# Fitting a nanobody to the hydrolase TatD

How can a binder satisfy a surface that mixes greasy and charged groups? This site on TatD, a hydrolase from Gammaproteobacteria, sets exposed aromatic rings among arginines, acids and amides, mostly on loops. Covering the rings is favorable, but polar groups that lose their water need new partners.

Target sequence: MKFTDSHCHLDFNAFTPKGSASTNLLLEQCAKESIHQIIVPAVRPDNWQNVLSLAHHNKNQPLSGCNVFACLGIHPWFLEGLAQKNLDDLAQKIVENKTQIIAIGEAGLDGVIAKQQDNINQQMLFFEFQLNLAQQHQLPIIVHHRRTHNETITLLKQVKVSRGGIIHAFSGSYQQACQYIDLGFKLGIGGTITYPRAEKTIKAIKRLPLSSLVLETDAPSMPLNGFQGEDNSPLRVIDVFEKLAELRQESKEEIAEKIEDNISTLFQLAQR

Starting nanobody: EVQLVESGGGLVQAGGSLRLSCVASGIINLTVYNAWYRQPPGNERDWVATIADDYISYADSVKGRFTVSRDNAKNTLYLQMNSLEPEDTATYYCWDDFLDIWGQGTLVTVSS

Structure prediction before any mutation:
Amino acid sequence: MKFTDSHCHLDFNAFTPKGSASTNLLLEQCAKESIHQIIVPAVRPDNWQNVLSLAHHNKNQPLSGCNVFACLGIHPWFLEGLAQKNLDDLAQKIVENKTQIIAIGEAGLDGVIAKQQDNINQQMLFFEFQLNLAQQHQLPIIVHHRRTHNETITLLKQVKVSRGGIIHAFSGSYQQACQYIDLGFKLGIGGTITYPRAEKTIKAIKRLPLSSLVLETDAPSMPLNGFQGEDNSPLRVIDVFEKLAELRQESKEEIAEKIEDNISTLFQLAQR
Amino acid sequence: EVQLVESGGGLVQAGGSLRLSCVASGIINLTVYNAWYRQPPGNERDWVATIADDYISYADSVKGRFTVSRDNAKNTLYLQMNSLEPEDTATYYCWDDFLDIWGQGTLVTVSS
């Protein structure tokens, strides 16, 4: 069985306390565990080049056995001090690096941050712009959501992204999941399903078609239940998979194969 | 049971300084995303500062006077408050995004 972590902030300082050597060791460990792909979305202009460089360096290291893929975007947490110029810069960066990225992201809406910083209008403006970029460039989009399902679904209906994308760290009802699936999106299944309190999301995942699911960690954040004393890691995607397999009726082999097919189809990786 | 515990509050004269600390109890680490809030007497809780990995953001009212930092080895979030003004009088709370939990708060009183 092979695995993909569809959402990991591998460029964050938690993974490079003493430089890039620790990231390379982690990628070797991932490869030994059959984690052969990690998708790394950017979060703000300051880290675009870091994410691109990480994926470029990984591509030139054929012995690692774990491939790193870059996405470019602006995350709703990181909007302070940003303006239209930063969106124009993103558009330019996408054009310059079109062959090196696989998606737009991370983009989206965060209701907690919107309340904290009183910036929902700025979030919607930035998300809408990035949705338009994804459609213009025929790229999938990696979508952040927190307490904003209605607003997120509304914008996805208004700006239809024909390539779809991933609803990252999906948390919600079966009905909400089906709305995203109808819009062409896969659902990112992370460590949330390891917590008993996530009853609504667990009930949804038991019913959803396997063709709608992908695995992720959101490392270094979002520790799994039982790992709360540690920074999260892409190595934990195996534990997310094991929990998903406990919740489902299909064999582990069927689940793993279908999720890998979902990733490959979404990002057109068989053509690359 | 995980709790966030703030400390370092107290009474200080205008122009003075205080350093607040926040630690997580139990086996749970603070996650990547943390914030400080404050609640002035008789008012709503206001956002003060956020730290997310190497990204730091401040409310306009505290920029240049307050500094947030984090010591991962000690599992501790800090708020260094300089050039304190009477308007900074509040109960200060730390918050962890993933855990979605708050501390009990530490009172800061700035006298004129």
């Amino acid at each position: 069985m092979k695995f993909t972590d569809s959402h990991c902030h591998l460029d964050f300082n938690a993974f490079t306390p003493k430089g890039s050597a620790s990231t390379n060791l982690l990628l070797e460990q991932c490869a030994k565990e059959s984690i052969h792909q990690i998708i790394v979305p950017a979060v703000r202009p300051d880290n675009w080049q870091n994410v691109l460089s990480l994926a470029h360096h990984n591509k030139n290291q054929p012995l690692s056995g774990c491939n790193v893929f870059a996405c470019l975007g602006i995350h709703p947490w990181f909007l302070e001090g940003l303006a239209q110029k930063n969106l124009d810069d993103l558009a330019q960066k996408i054009v310059e690096n079109k062959t090196q990225i696989i998606a737009i992201g991370e983009a989206g809406l965060d209701g907690v941050i919107a309340k904290q910083q009183d910036n929902i209008n700025q979030q919607m403006l930035f998300f809408e712009f990035q949705l338009n970029l994804a459609q213009q460039h025929q790229l999938p989009i990696i979508v952040h959501h927190r307490r904003t399902h209605n607003e997120t679904i509304t914008l996805l209906k208004q700006v239809k992204v024909s390539r779809g994308g991933i609803i990252h760290a999906f948390s919600g009802s079966y009905q909400q999941a089906c709305q995203y699936i109808d819009l062409g999106f896969k659902l990112g299944i992370g460590g949330t399903i390891t917590y008993p309190r996530a009853e609504k999301t667990i009930k949804a995942i038991k019913r959803l078609p396997l063709s709608s699911l992908v695995l992720e960690t959101d490392a270094p954040s979002m520790p799994l239940n039982g790992f709360q004393g540690e920074d999260n890691s892409p190595l934990r995607v195996i534990d997310v998979f094991e929990k998903l397999a406990e919740l489902r009726q299909e064999s582990k082999e069927e689940i793993a194969e279908k999720i890998e097919d979902n990733i490959s189809t979404l990002f057109q990786l068989a053509q690359r | 049971e995980v709790q966030l515990v703030e400390s370092g509050g107290g009474l200080v004269q205008a122009g003075g300084s205080l350093r607040l600390s926040c630690v997580a109890s139990g086996i749970i680490n603070l996650t990547v995303y943390n914030a400080w809030y404050r609640q002035p007497p008789g008012n709503e809780r206001d956002w003060v500062a956020t730290i997310a990995d190497d990204y730091i953001s401040y409310a306009d009212s505290v920029k240049g006077r307050f500094t947030v930092s984090r010591d991962n080895a000690k599992n501790t979030l800090y708020l260094q408050m300089n050039s304190l003004e009477p308007e900074d009088t509040a109960t200060y709370y730390c918050w962890d995004d993933f855990l979605d939990i708050w501390g009990q708060g530490t009172l800061v009183t700035v006298s004129s």

All structures and binding changes here are computed, with nothing measured in the lab. Numbering runs sequentially along each chain, not by an antibody scheme. Mutations are always in the binder, and each variant is made from and compared with the baseline, the best design so far.

## Aspartate 53 to tyrosine, aspartate 54 to leucine

In the binder's CDR2 loop, Asp53 rests on the target's Phe12 and hydrogen-bonds to its Asn13 backbone, while Asp54 forms a salt bridge with the target's Arg44. Are tyrosine and leucine here likely to make the binder stickier?

No, likely less sticky, so the baseline stays. Both new side chains touch the target's Phe12, and Tyr53 reaches its Pro220. The binder shifts, and its CDR1 loop loses hydrogen bonds to the target's Gln228 and Gly229. The added greasy contact apparently cannot repay the lost polar pairings.

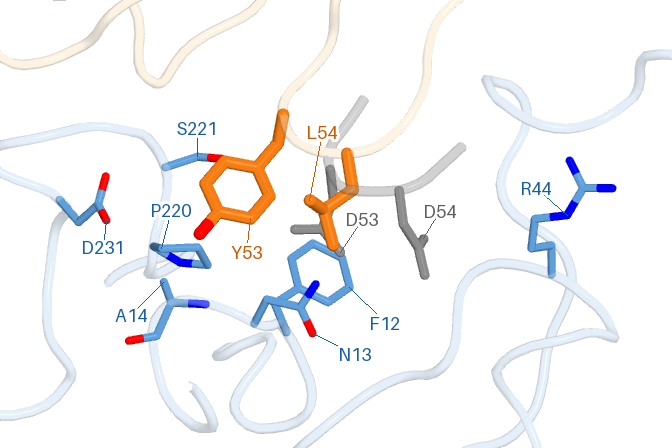
Aspartate 53 to tyrosine and aspartate 54 to leucine near the target's Phe12, Asn13 and Arg44, with old side chains gray, new ones orange and target residues blue. These views use one predicted model apiece and draw its polar contacts as dashes; a bond that most other predictions lack is treated as absent in the text.

## Aspartate 53 to lysine

This mutation reverses the charge beside the target's Phe12 and Asn13. Does it weaken or strengthen predicted binding?

It weakens it, and the variant is dropped. No reliable bound arrangement emerges. An acid may suit this spot because it can accept a hydrogen bond from the target's backbone, which lysine's amine cannot.

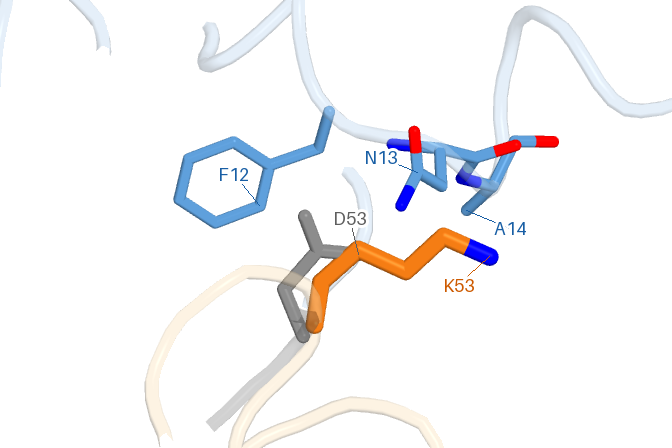
Aspartate 53 to lysine, overlaid on the baseline pose near the target's Phe12 and Asn13.

## Aspartate 97 to tyrosine

The binder's Asp97, in CDR3, touches the target's Trp77 and forms a salt bridge with its Arg146. Tyrosine here would impair predicted recognition: true?

Not true; recognition is predicted to improve, and this variant becomes the baseline. Tyr97 lies against the target's Trp77, Val112 and Ile113, hydrogen-bonds to its Asp110 and makes a backbone hydrogen bond with its Arg146. A ring with a polar tip seems to suit this mixed patch, even though the binder shifts and loses CDR1 hydrogen bonds.

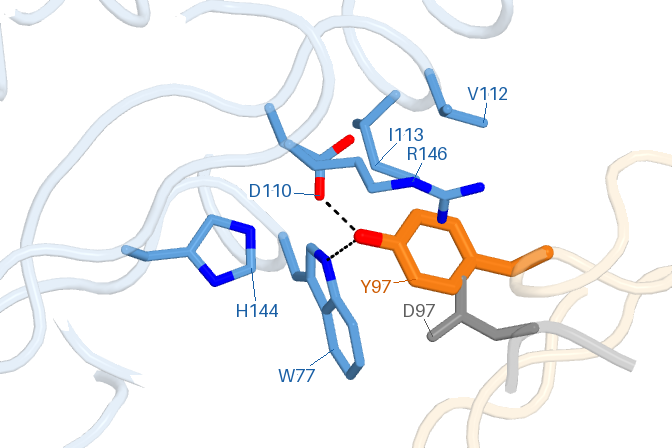
Aspartate 97 to tyrosine among the target's Trp77, Asp110, Val112, Ile113 and Arg146.

## Tyrosine 33 to leucine, aspartate 53 to glutamate

The binder's Tyr33, in CDR1, contacts the target's Trp77 and Ile113 and hydrogen-bonds to its Gln117. Asp53 now touches the target's Phe12 and bonds to its Ser221. Would swapping the baseline for this variant improve our hit?

Yes, a predicted improvement, and both mutations carry forward. Leu33 and Glu53 keep the nonpolar contacts but lose those hydrogen bonds, while the binder's framework Trp47 gains contact with the target's Gln116 and Gln117. The binder may sit better overall, though neither mutation can be credited alone.

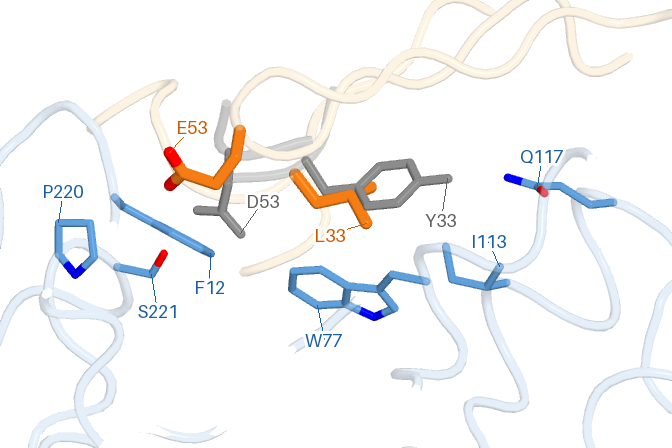
Tyrosine 33 to leucine and aspartate 53 to glutamate near the target's Phe12, Trp77 and Ile113.

## Tyrosine 55 to proline, tyrosine 97 to methionine

The binder's Tyr55, in CDR2, leans on the target's Arg44, Asp46 and Phe78, and Tyr97 fills the patch around the target's Asp110. Which word fits this variant's predicted binding, stronger or weaker?

Much weaker, with no dependable pose, so the baseline holds. Methionine lacks the hydroxyl that pairs with the target's Asp110, and proline both removes an aromatic ring and constrains the loop. Either could be responsible.

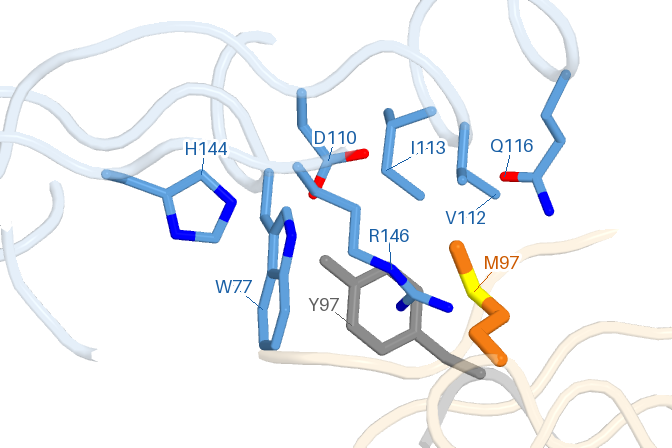
Tyrosine 97 to methionine, overlaid on the baseline pose near the target's Trp77, Asp110 and Arg146.

## Asparagine 29 to serine, threonine 31 to serine, alanine 52 to methionine

In CDR1, Asn29 touches the target's Gly229 and bonds to its Glu230 backbone, while Thr31 grazes its Asp231. In CDR2, Ala52 meets the target's Phe78. Is predicted binding up, down or flat after these mutations?

Up, and all three join the baseline. Ser29 hydrogen-bonds to the target's Asp231, Ser31 remains marginal, and Met52 spans the target's Trp77 and Phe78. The binder's Ile28 and Glu53 also gain hydrogen bonds, to the target's Gln228 and Asn13 respectively. Better ring coverage and these new bonds plausibly share the benefit.

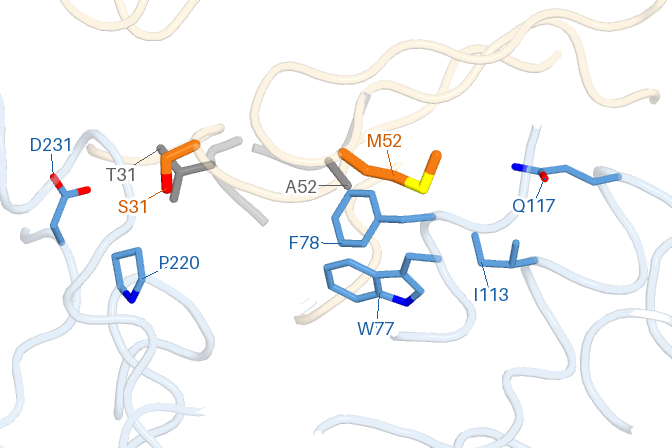
Alanine 52 to methionine and threonine 31 to serine near the target's Trp77, Phe78 and Asp231.

## Tyrosine 97 to arginine, phenylalanine 98 to leucine

The binder's Tyr97 touches the target's Trp77, Asp110 and Arg146, and neighboring Phe98 touches its Trp77, Ser221 and Met222. Is this variant likely to be stickier?

No, likely far less sticky, and it is set aside. It finds no convincing pose. Two rings leave the target's Trp77 together, and Arg97 may be repelled by the target's Arg146.

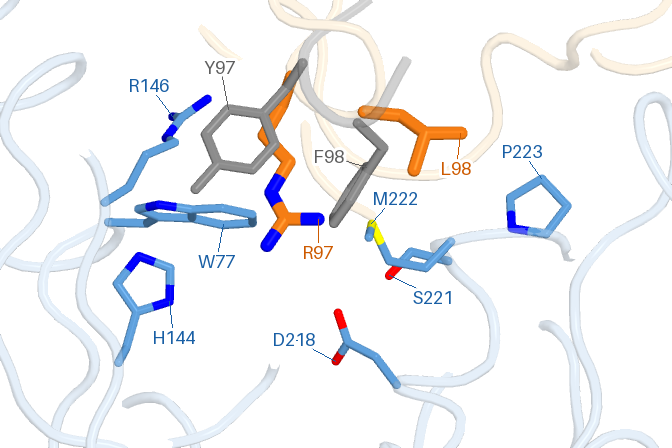
Tyrosine 97 to arginine and phenylalanine 98 to leucine near the target's Trp77, Arg146 and Met222.

## Tyrosine 97 to glutamate

This mutation puts an acid where the binder's ring meets the target's Trp77, Asp110 and Arg146. Does it weaken or strengthen predicted binding?

It weakens it greatly, so tyrosine stays. Glu97 touches the target's Trp77 and forms a salt bridge with its Arg146, but the bond to its Asp110 disappears, as do the binder's hydrogen bonds to the Gln228 and Asn13 backbones. As with the original aspartate, a salt bridge seems worth less here than tyrosine's fit, perhaps because the target's Asp110 disfavors a nearby acid.

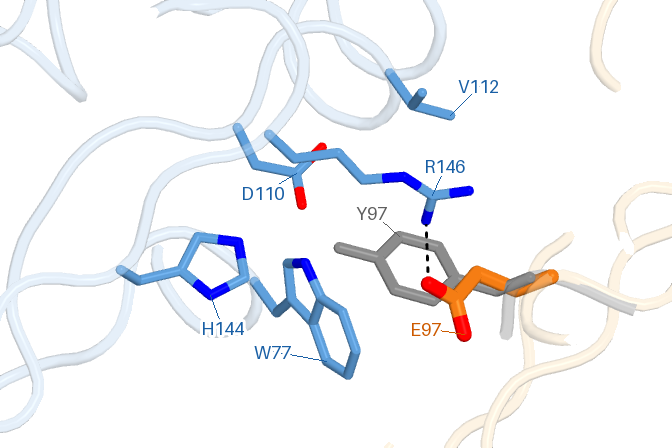
Tyrosine 97 to glutamate beside the target's Trp77, Asp110 and Arg146.

## Isoleucine 28 to asparagine, tyrosine 97 to arginine, phenylalanine 98 to arginine

The binder's Ile28 bonds backbone to backbone with the target's Gln228 and touches its Gly229 and Glu230. Tyr97 and Phe98 both contact the target's Trp77. These mutations would impair predicted recognition: true?

True, severely, and none is kept. No trustworthy pose forms. Replacing two rings with positive charges near the target's Arg146 is a plausible cause, though Asn28 may contribute.

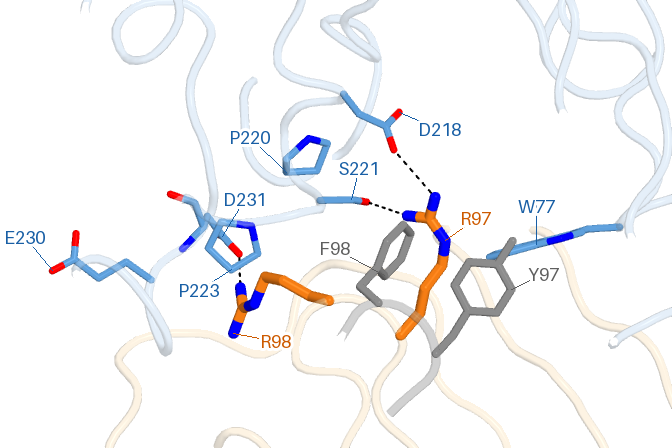
Tyrosine 97 and phenylalanine 98 each to arginine, near the target's Trp77, Asp218 and Ser221.

## Isoleucine 27 to valine, threonine 50 to serine

The binder's Ile27, in CDR1, only brushes the target's Gln228, and Thr50, in CDR2, hydrogen-bonds to its Gln116. Would adopting this variant improve our hit?

No, it is a large predicted setback, and the baseline stands. Val27 rests on the target's Gln228 and Ser50 keeps its bond, yet the binder's Ile28, Ser29 and Glu53 each lose a hydrogen bond. The local contacts do not explain why trimming two methyl groups costs so much.

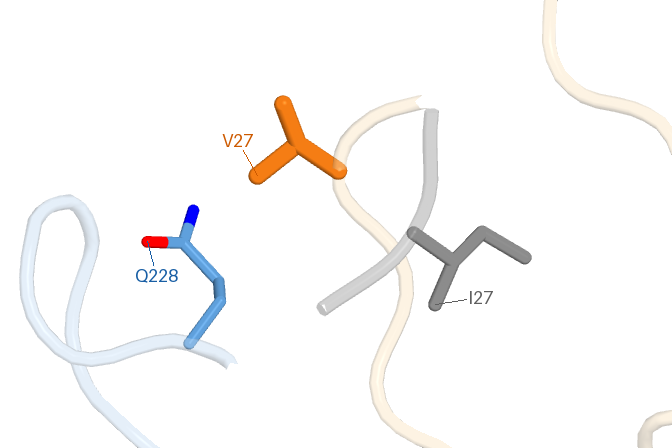
Isoleucine 27 to valine beside the target's Gln228, with the old binder overlaid on the new pose.

## Methionine 52 to proline, aspartate 100 to alanine

The binder's Met52 covers the target's Trp77 and Phe78, and Asp100, in CDR3, forms a salt bridge with its Arg147. Is this variant's predicted binding stronger or weaker?

Far weaker, with no settled pose, so both residues stay. Alanine cannot make the salt bridge, and proline may distort CDR2 while covering less of the rings. Their shares cannot be separated.

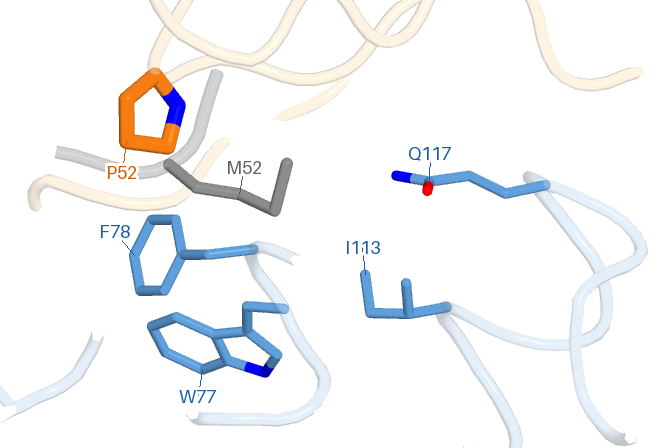
Methionine 52 to proline, overlaid on the baseline pose near the target's Trp77 and Phe78.

## Tryptophan 95 to serine

The binder's Trp95, at the start of CDR3, sits against the target's Val112. Is predicted binding up, down or flat with serine?

Sharply down, and tryptophan is retained. The variant has no reliable pose. That is a steep price for such modest contact, so the large ring may also brace the binder's own loop.

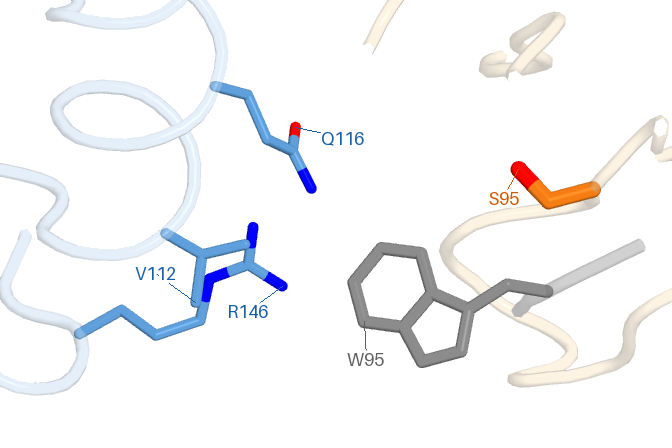
Tryptophan 95 to serine near the target's Val112, Gln116 and Arg146.

## Isoleucine 28 to phenylalanine, glutamate 53 to arginine

The binder's Ile28 holds the target's loop at Gln228, while Glu53 touches the target's Phe12 and hydrogen-bonds to its Asn13 backbone and side chain. Are these mutations likely to make the binder stickier?

No, likely much less sticky, and both are discarded. Phe28 touches the target's Gln228 without the backbone bond, and Arg53 touches its Phe12 and Pro220 without bonding to Asn13. This fits a preference for an acid at binder position 53, though Phe28 may share the blame.

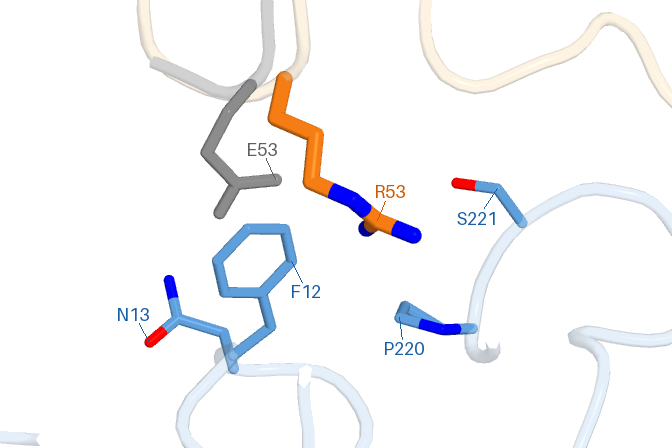
Glutamate 53 to arginine near the target's Phe12, Asn13 and Pro220.

## Alanine 35 to threonine, aspartate 54 to leucine

The binder's Ala35, in CDR1, scarcely reaches the target's Gln116, and Asp54 pairs with its Arg44. Do these mutations weaken or strengthen predicted binding?

They weaken it heavily, leaving the baseline unchanged. No credible pose appears. Leucine again removes the salt bridge, and the branched threonine might also crowd its neighbors.

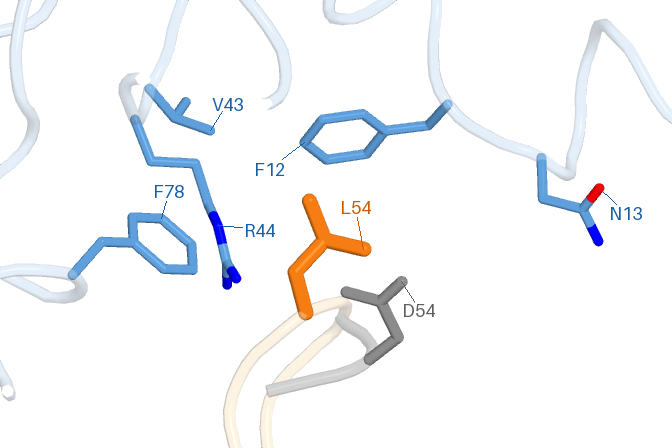
Aspartate 54 to leucine near the target's Phe12, Arg44 and Phe78.

## Tyrosine 97 to alanine, aspartate 100 to arginine

The binder's Tyr97 bonds to the target's Asp110 and Arg146, and Asp100 pairs with its Arg147. This variant would impair predicted recognition: true?

True, by a wide margin, so it is dropped. Its pose is uncertain. Alanine probably leaves the tyrosine's patch empty, while Arg100 would turn attraction to the target's Arg147 into repulsion.

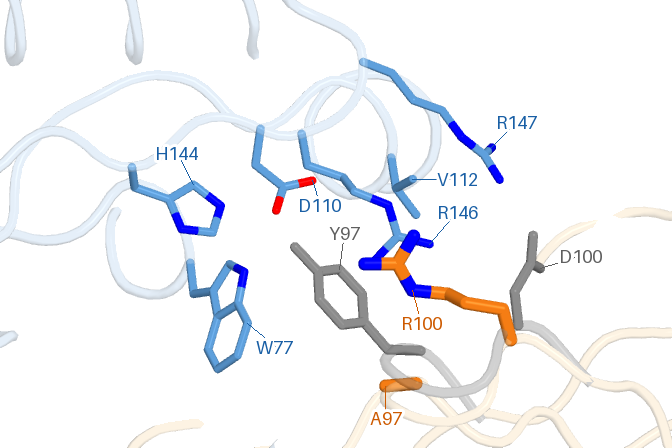
Tyrosine 97 to alanine and aspartate 100 to arginine, overlaid on the baseline pose near the target's Asp110, Arg146 and Arg147.

## Leucine 33 to proline, aspartate 54 to asparagine, tyrosine 55 to glycine

The binder's Leu33 touches the target's Trp77, and Asp54 pairs with its Arg44. Tyr55 lies on the target's Phe78 and Glu80, bonding to the latter's backbone. Would switching to this variant improve our hit?

No, a major predicted setback, so the baseline remains. Pro33 and Gly55 make no lasting contact, and Asn54 touches the target's Phe78 with no salt bridge. The binder shifts and loses CDR1 hydrogen bonds, probably because several supports go at once.

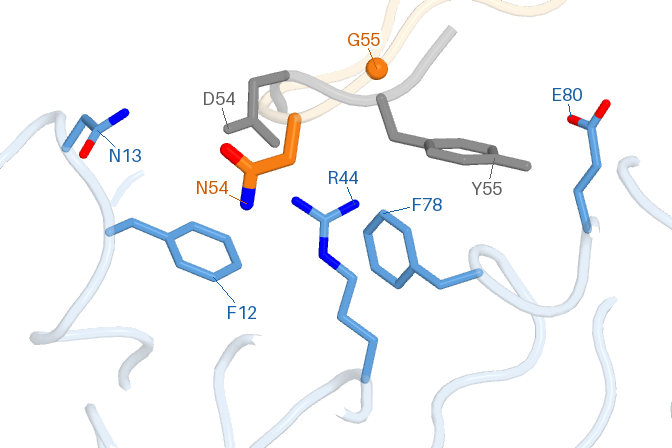
Aspartate 54 to asparagine and tyrosine 55 to glycine near the target's Arg44, Phe78 and Glu80.

## What this target wants from a binder

The best design carries Ser29, Ser31, Leu33, Met52, Glu53 and Tyr97. It is predicted to bind far better than the start, and its modelled interface is confident.

Final sequence: EVQLVESGGGLVQAGGSLRLSCVASGIISLSVLNAWYRQPPGNERDWVATIMEDYISYADSVKGRFTVSRDNAKNTLYLQMNSLEPEDTATYYCWDYFLDIWGQGTLVTVSS

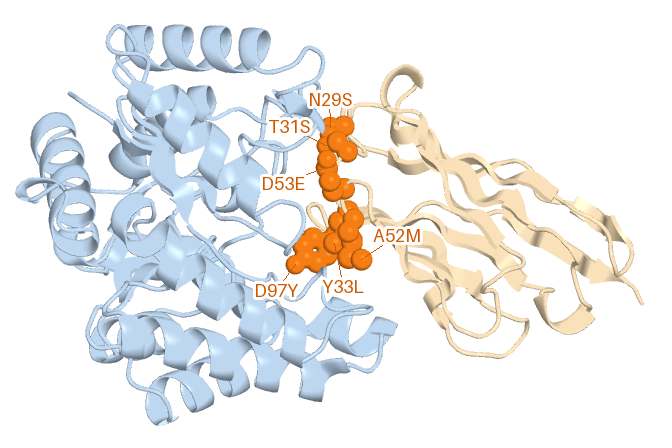
The final complex, with the target pale blue, the binder pale orange and side chains that differ from the start as orange spheres.

The predictions favor nonpolar cover for the target's Trp77 and Phe78, supplied by the binder's Leu33, Met52, Tyr55, Tyr97 and Phe98. Single mutations give the clearest guidance: tyrosine over an acid at binder position 97, where it also bonds to the target's Asp110; tryptophan over serine at 95, against the target's Val112; and an acid over lysine at 53, beside the target's Asn13.

Around that core, the predictions favor keeping the binder's Asp54 and Asp100 opposite the target's Arg44 and Arg147, although these change only alongside other mutations. The same caution applies to the binder's hydrogen bonds from Ile28, Ser29 and Thr50 to the target's Gln228, Asp231 and Gln116.

The predictions argue against positive charges at binder positions 53, 97, 98 and 100, prolines at 33, 52 and 55, and stripping away the aromatic rings of CDR3. Even conservative trimming, as at 27 and 50 together, can carry a large predicted cost.